User: What surface does this minibinder cover on its target, the ribonuclease VapC from Gammaproteobacteria?

Target: MNYLLDTNIISAILKQNHQVLIKVRLAQRLGKKIFMSSITYYEIKRGLLVSQASQKLDLFNQLLIDCEIIGIDSERVLDKAATIYAHLKRQGELLPDADILIAATAQSHHLILVTDDSHFNRIGELRLENWIRK

Starting binder: MKKLSKKELKEVKKQLREIKKELKELKKEYLRKGSDDEDLYILINLEIRKAEFYIKSDNITQEIVDNNRKALEIVRESVAAQ

Predicted starting complex, target first:
Amino acid sequence: MNYLLDTNIISAILKQNHQVLIKVRLAQRLGKKIFMSSITYYEIKRGLLVSQASQKLDLFNQLLIDCEIIGIDSERVLDKAATIYAHLKRQGELLPDADILIAATAQSHHLILVTDDSHFNRIGELRLENWIRK
Amino acid sequence: MKKLSKKELKEVKKQLREIKKELKELKKEYLRKGSDDEDLYILINLEIRKAEFYIKSDNITQEIVDNNRKALEIVRESVAAQ
Repeated sequence: MNYLLDTNIISAILKQNHQVLIKVRLAQRLGKKIFMSSITYYEIKRGLLVSQASQKLDLFNQLLIDCEIIGIDSERVLDKAATIYAHLKRQGELLPDADILIAATAQSHHLILVTDDSHFNRIGELRLENWIRK
Repeated sequence: MKKLSKKELKEVKKQLREIKKELKELKKEYLRKGSDDEDLYILINLEIRKAEFYIKSDNITQEIVDNNRKALEIVRESVAAQ
């Protein structure tokens, strides 16, 4: 299985969190592909530009060489996201649109979503890993 | 990708042998500390095997050595944190 890294995991990579860096390197050595959503790319990039964090920008650009961006503009992803939204809304457990779109991307592409956010447990049939906490 | 000269290839393989030696020392430190980080242990062994593979290869670049050195530093910092 390949991986979709959420915003908090990408942030941890840029902060050089050892546990996450081990997981990234191990995935690469095992021939696994690592992706991020275009939403995650936007969230990381806007924050780095606001803070003018040139060193972290360099690290992010290096990560992008080995980490492919998946867009959200396909009908398949958008239909999945709408279905998740409707289900969560009816249950009173709604998540932010960004999180729903990220989850829909992972489901549509059969990826493991890597995140430190436990709120993703509200979404059924979503494969989750947390590389920050054991 | 340009083929390395005989002298350049010898130097690159020397660097890989040093990386492998350091990884083996870090593996001993990991075991001595009684560490239980399974992912780190798997990574250490894979990085050692990767270095051994490239030492025997004629198709080596400086980029390969640099990548192995980056992995060594990740391992070093992770073992120190155990």

Reply: It covers a helical patch where the target's greasy Leu21, Ile22 and Leu26 lie among His18, Gln19 and the positively charged Lys23, Arg25 and Arg29. The binder's second and third helices face it. All structures here are computed, so every effect on binding is a prediction, not a measurement.

User: What does glutamate in place of the binder's Asp39, in helix 2, do?

Reply: The modelled interface deteriorates. Both acids form a salt bridge with the target's Lys23 and rest against Lys23 and Leu26, and the binder's Lys70 gains a hydrogen bond to the target's Gln62. These contacts don't explain the decline.

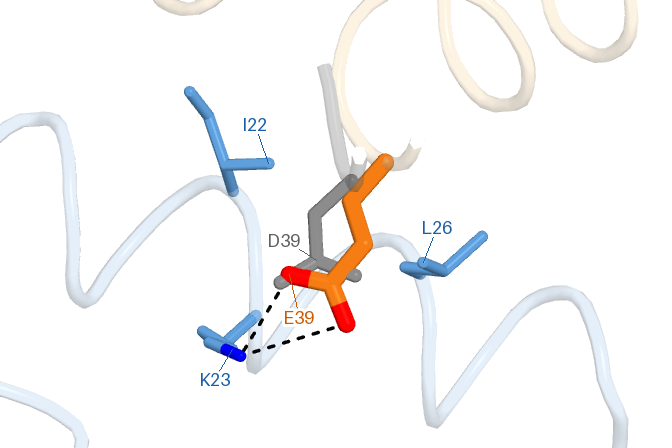
Glutamate in place of Asp39 near Ile22, Lys23 and Leu26, with the old side chain gray, the new one orange and target residues blue. In every panel, a dashed line is a polar contact in that particular model; the description keeps to bonds found in a majority of the models.

User: And threonine in place of Ser78, in helix 3?

Reply: Predicted binding is essentially unchanged. Either small side chain sits against the target's Ile22, so the extra methyl seems to add little. Serine stays.

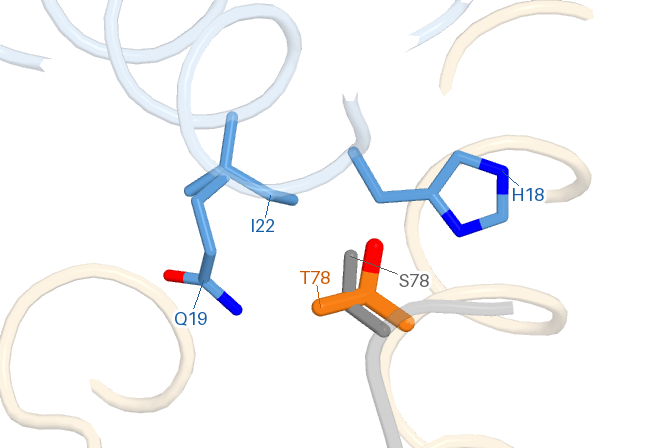
Threonine in place of Ser78, with the target's His18, Gln19 and Ile22.

User: What about isoleucine in place of Asn67, also in helix 3?

Reply: This variant is less likely to bind, by the model. Asparagine hydrogen-bonds to the target's Arg25, with one bond involving backbone. Isoleucine has no polar side-chain group and only grazes Arg25, which probably accounts for the loss.

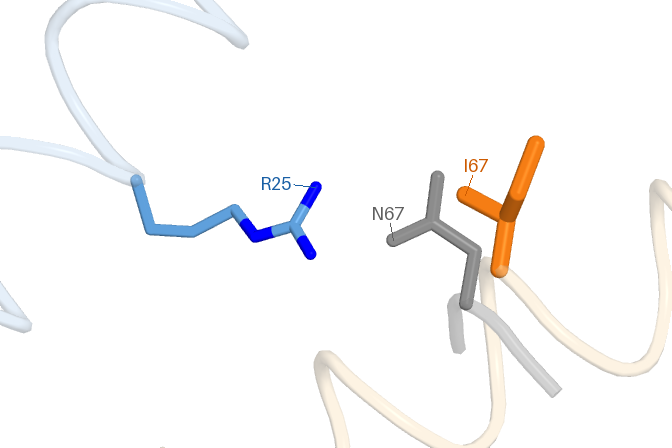
Isoleucine in place of Asn67, beside the target's Arg25.

User: Suppose we combine lysine in place of Glu47, in helix 2, with glutamine in place of Asn67?

Reply: Expect a far weaker binder. Glu47 formed salt bridges with the target's Arg25 and Arg29, and Asn67 bonded to Arg25, but now the model finds no reliable binding arrangement. Repulsion between lysine and the arginines is plausible, though glutamine may contribute.

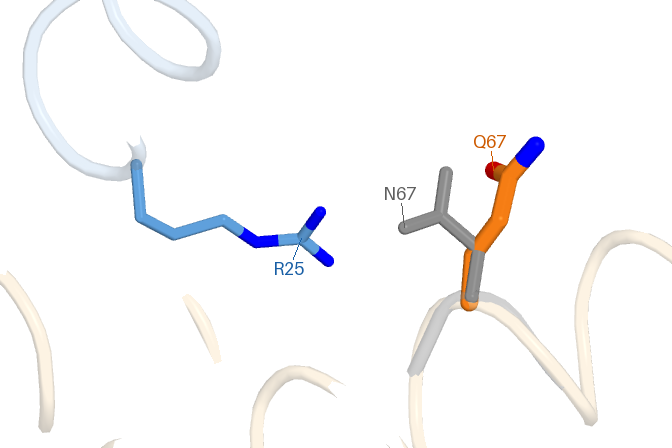
Glutamine in place of Asn67 near the target's Arg25, with the variant overlaid on the earlier design's pose.

User: How about arginine in place of both Glu47 and helix 3's Lys70?

Reply: The modelled interface deteriorates sharply, again with no trustworthy placement. Lys70 only brushed the target's Gln62, so reversing the charge that paired with Arg25 and Arg29 is the likelier cause, although neither mutation is isolated.

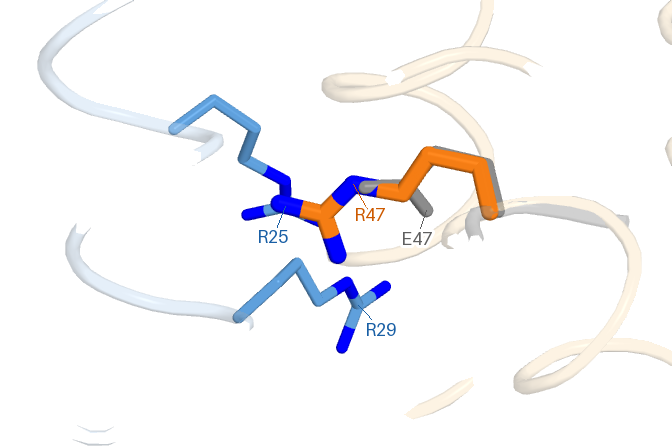
Arginine in place of Glu47 near the target's Arg25 and Arg29, with the variant superimposed on the earlier design's pose.

User: What happens with isoleucine in place of Lys50, in helix 2?

Reply: The variant is expected to be a stronger binder and becomes the best design so far. Lysine held a positive charge close to the target's Arg29. Isoleucine keeps the packing, presumably without the repulsion, and the binder's Leu46 now meets Arg29 too. An arginine's hydrocarbon stem can suit greasy neighbours.

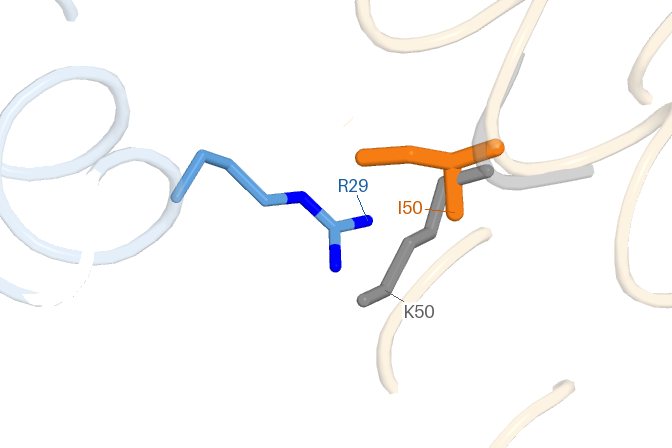
Isoleucine in place of Lys50, beside the target's Arg29.

User: Building on that, what about methionine in place of Asn67 and aspartate in place of Ala71, both in helix 3?

Reply: By the model, binding is less likely. Aspartate swaps alanine's packing against the target's Arg25 for salt bridges to Arg25 and Arg29, and the binder's Ile74 picks up the target's Ile22. But methionine loses asparagine's hydrogen bonds to Arg25, which may outweigh those gains.

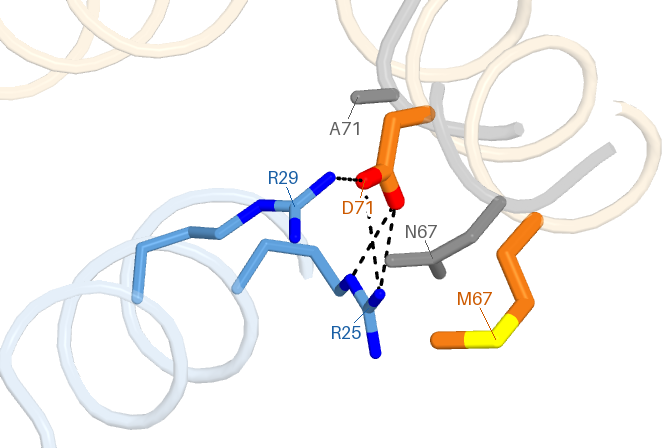
Aspartate in place of Ala71 and methionine in place of Asn67, with the target's Arg25 and Arg29.

User: And leucine in place of Ile42, in helix 2, with aspartate in place of Glu77, in helix 3?

Reply: The modelled interface improves, and both mutations join the best design so far. Leucine settles against the target's Leu26, which isoleucine was by now hardly reaching, while the shorter aspartate gives up most of glutamate's contact with the target's His18. Better hydrophobic packing is a reasonable guess, but the credit can't be divided.

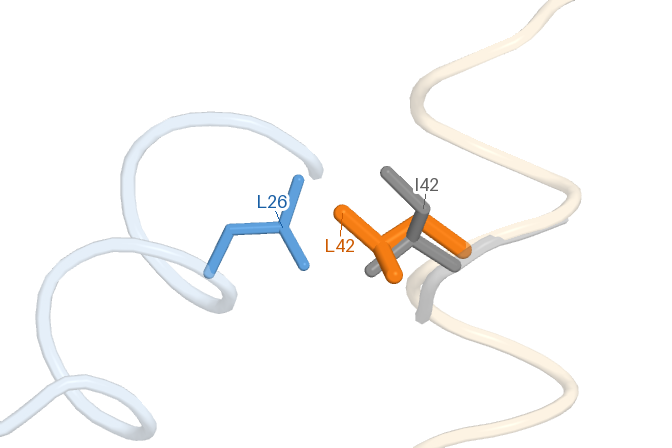
Leucine in place of Ile42, beside the target's Leu26.

User: How does methionine in place of Leu43, in helix 2, fare?

Reply: It is expected to be a weaker binder. Both side chains lie against the target's Ile22, Arg25 and Leu26, so the contacts offer no explanation. Perhaps the more flexible methionine costs more to hold still.

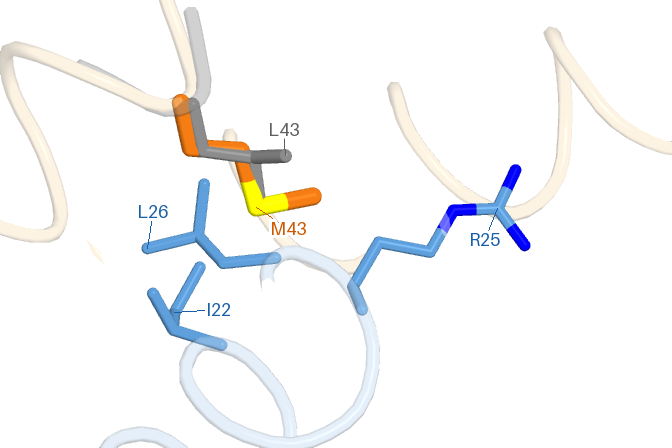
Methionine in place of Leu43, with the target's Ile22, Arg25 and Leu26.

User: What about methionine in place of Asn67 with valine in place of Ile74, in helix 3?

Reply: This variant is far less likely to bind, by the model. Methionine gives up the hydrogen bond to the target's Arg25 and leans on Arg29, as the binder's Glu47 now does. Valine still meets the target's Leu21 and Ile22, but with one carbon fewer. Either mutation could contribute.

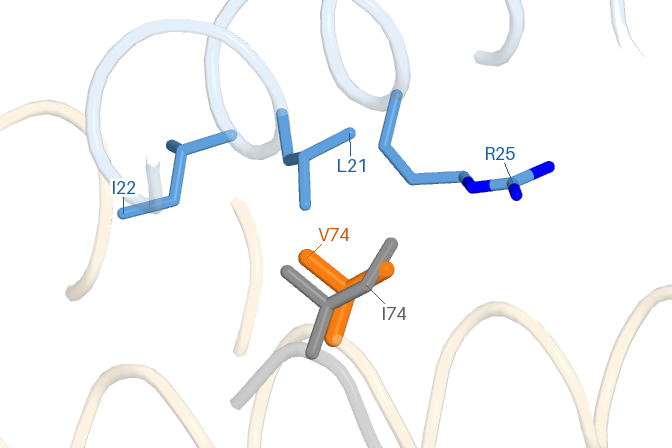
Valine in place of Ile74, with the target's Leu21, Ile22 and Arg25.

User: And arginine in place of Lys70 with aspartate in place of Ala71?

Reply: The modelled interface deteriorates. Aspartate keeps alanine's packing and adds salt bridges to the target's Arg25 and Arg29. Arginine, where lysine had no lasting contact, pairs with the target's Asp66 but brings positive charge near Arg25. The binder's Asn67 also loses its hydrogen bond, so the new bridges may come at too high a price.

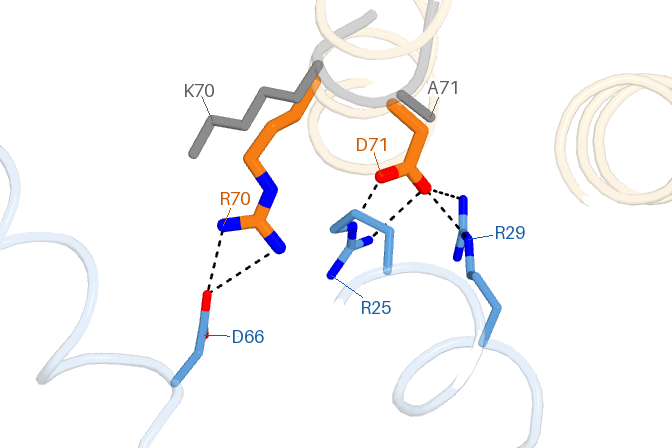
Aspartate in place of Ala71 and arginine in place of Lys70, with the target's Arg25, Arg29 and Asp66.

User: What comes of leucine in place of Ile50 plus methionine in place of Asn67?

Reply: A much weaker binder is expected. Leucine rests on the target's Arg29 as isoleucine did, and a bond involving backbone replaces asparagine's hydrogen bond to Arg25. Such modest contact changes don't account for so large a drop.

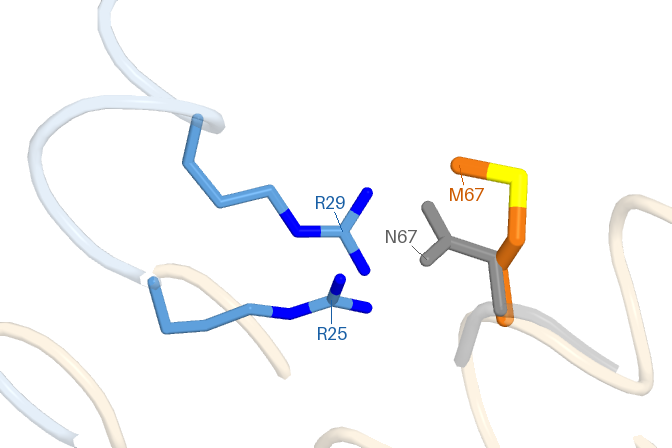
Methionine in place of Asn67, near the target's Arg25 and Arg29.

User: What does valine in place of Ile74 do alone?

Reply: It makes binding less likely, by the model. The target's Leu21 and Ile22 remain its partners, but the smaller side chain probably fills the space against them less well.

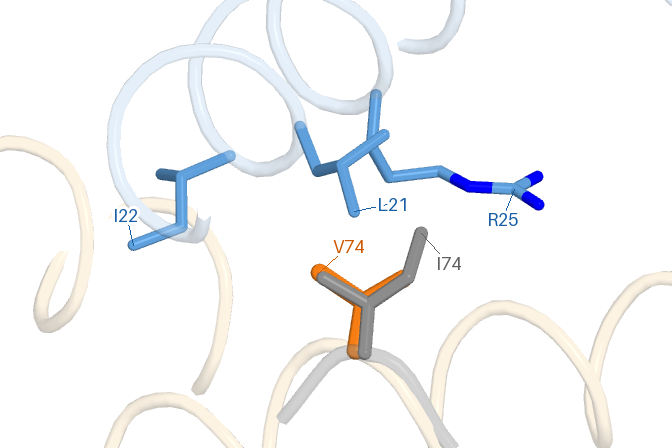
Valine in place of Ile74, facing the target's Leu21, Ile22 and Arg25.

User: And glutamine in place of Met1, at the binder's tip, with methionine in place of Asn67?

Reply: The modelled interface deteriorates. Neither residue at position 1 holds a contact with the target. The likelier culprit is Met67, which trades the hydrogen bond to the target's Arg25 for glancing contacts with Arg25 and Arg29.

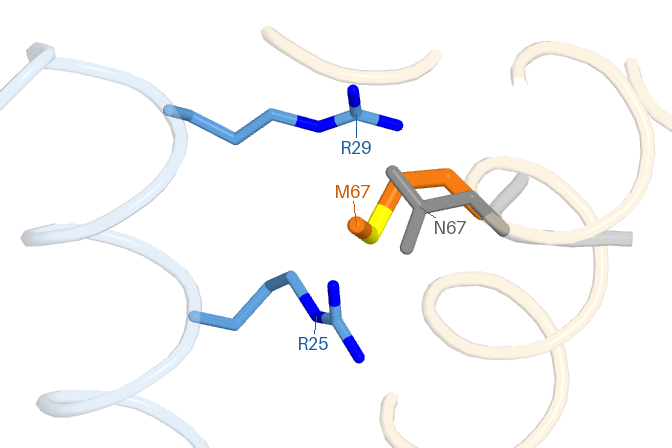
Methionine in place of Asn67, with the target's Arg25 and Arg29.

User: How about asparagine in place of Asp37, in the loop before helix 2?

Reply: This variant is more likely to bind, by the model, and becomes the best design so far. Aspartate only skimmed the target's Ile22. Asparagine hydrogen-bonds to the target's Gln19, and the binder's Asp39 now does too. An amide can donate as well as accept hydrogen bonds, which may suit a glutamine partner.

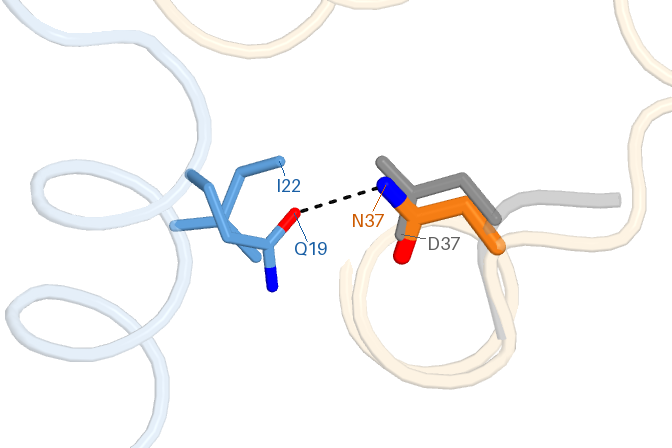
Asparagine in place of Asp37, with the target's Gln19 and Ile22.

User: On that design, what about methionine in place of Asn67 and valine in place of Ile74?

Reply: The pair is expected to give a weaker binder. Methionine forfeits the hydrogen bond to the target's Arg25, hardly touching it or Arg29. Valine keeps the target's Leu21 and Ile22 but loses the contact Ile74 now makes with Arg25, so both mutations seem to loosen the hold on that arginine.

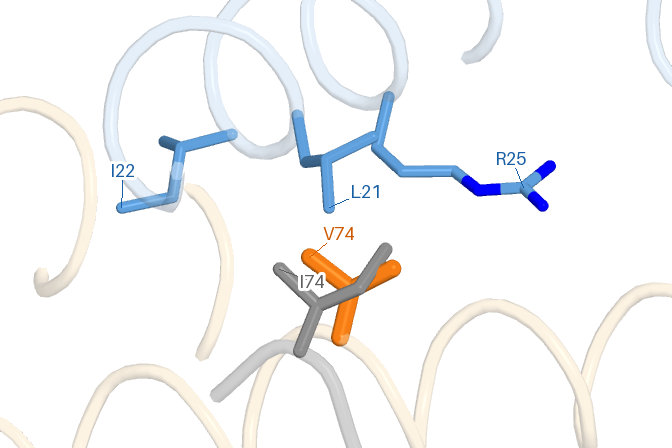
Valine in place of Ile74, near the target's Leu21, Ile22 and Arg25.

User: And lysine in place of Leu9, in helix 1?

Reply: The modelled interface stays about the same. Neither side chain has a persistent target contact, which is probably why the added charge matters little. Leucine is retained.

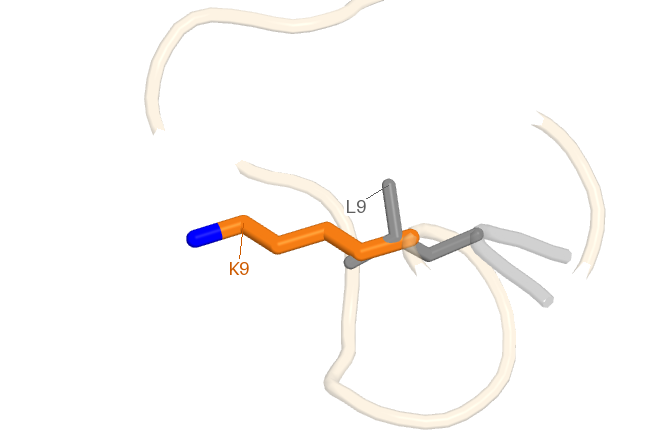
Lysine in place of Leu9, with no target residue close enough to draw.

User: What about serine in place of Asp77?

Reply: Binding is about as likely as before, by the model. Serine hydrogen-bonds to the target's His18, which aspartate scarcely reached, but a bond at the interface's edge may gain little over bonding to water. Aspartate stays.

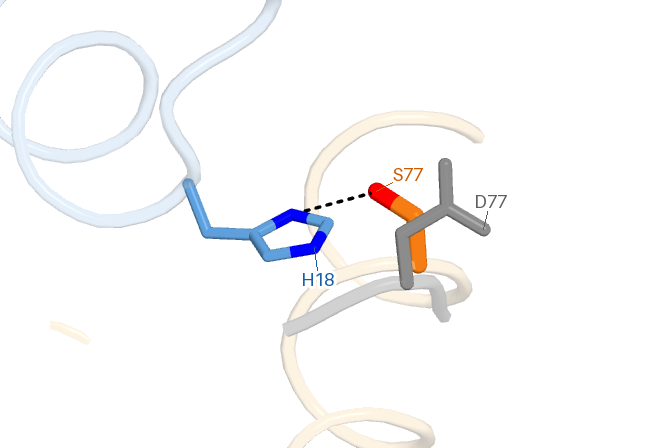
Serine in place of Asp77, beside the target's His18.

User: And methionine in place of Asn67 by itself?

Reply: The modelled interface deteriorates. Asparagine's hydrogen bond to the target's Arg25 gives way to faint contact with Arg25 and Arg29. As with isoleucine, a nonpolar side chain seems a poor substitute for the amide.

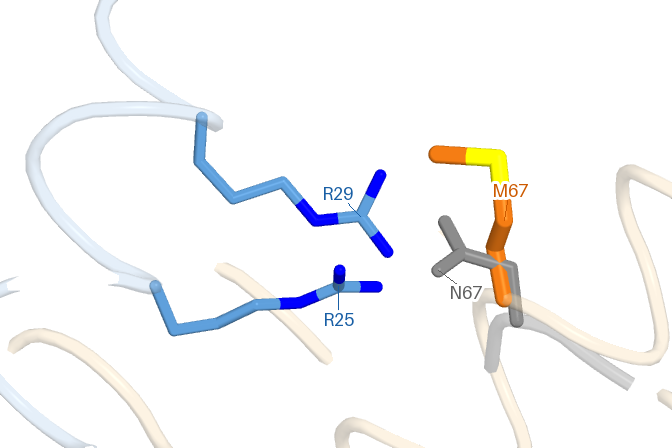
Methionine in place of Asn67, alongside the target's Arg25 and Arg29.

User: Which design is best overall?

Reply: The one carrying Asn37, Leu42, Ile50 and Asp77. It is expected to be a far stronger binder than the starting design, and its interface is confidently predicted.

Final binder: MKKLSKKELKEVKKQLREIKKELKELKKEYLRKGSDNEDLYLLINLEIRIAEFYIKSDNITQEIVDNNRKALEIVRDSVAAQ

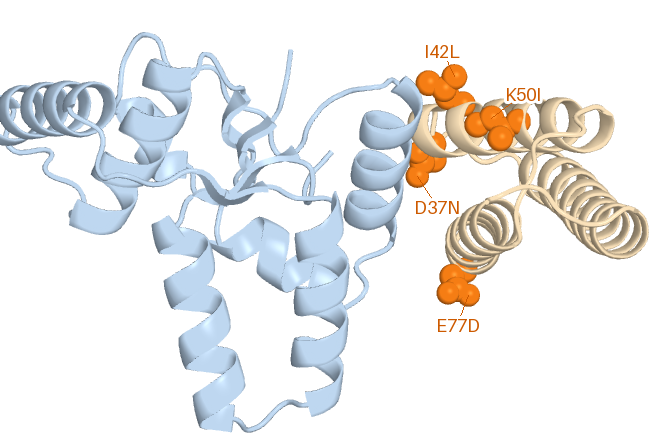
The whole final complex, with the target pale blue, the binder pale orange and side chains that differ from the start as orange spheres.

User: So what does this target want from a binder?

Reply: The predictions favor a hydrophobic core with well-placed polar partners around it. The binder's Leu40, Leu42, Leu43 and Ile74 cover the target's Leu21, Ile22 and Leu26, with small Ser78 and Ala81 against the target's Ile22 and His18. At the polar end, the binder's Asn37 and Asp39 bond to the target's Gln19, and Asp39 also pairs with Lys23.

The target's arginines appear to want both polar and greasy partners. Its Arg25 takes a hydrogen bond from the binder's Asn67 and packs against Ala71, while its Arg29 pairs with the binder's Glu47 and rests on Leu46 and Ile50.

The predictions argue against positive charge at binder position 50 and probably 47, nonpolar replacements for Asn67, valine at 74, methionine at 43 and glutamate at 39. Extra contacts alone are a poor guide: both variants with Asp71 gain salt bridges yet are expected to bind more weakly, though each carries a second mutation.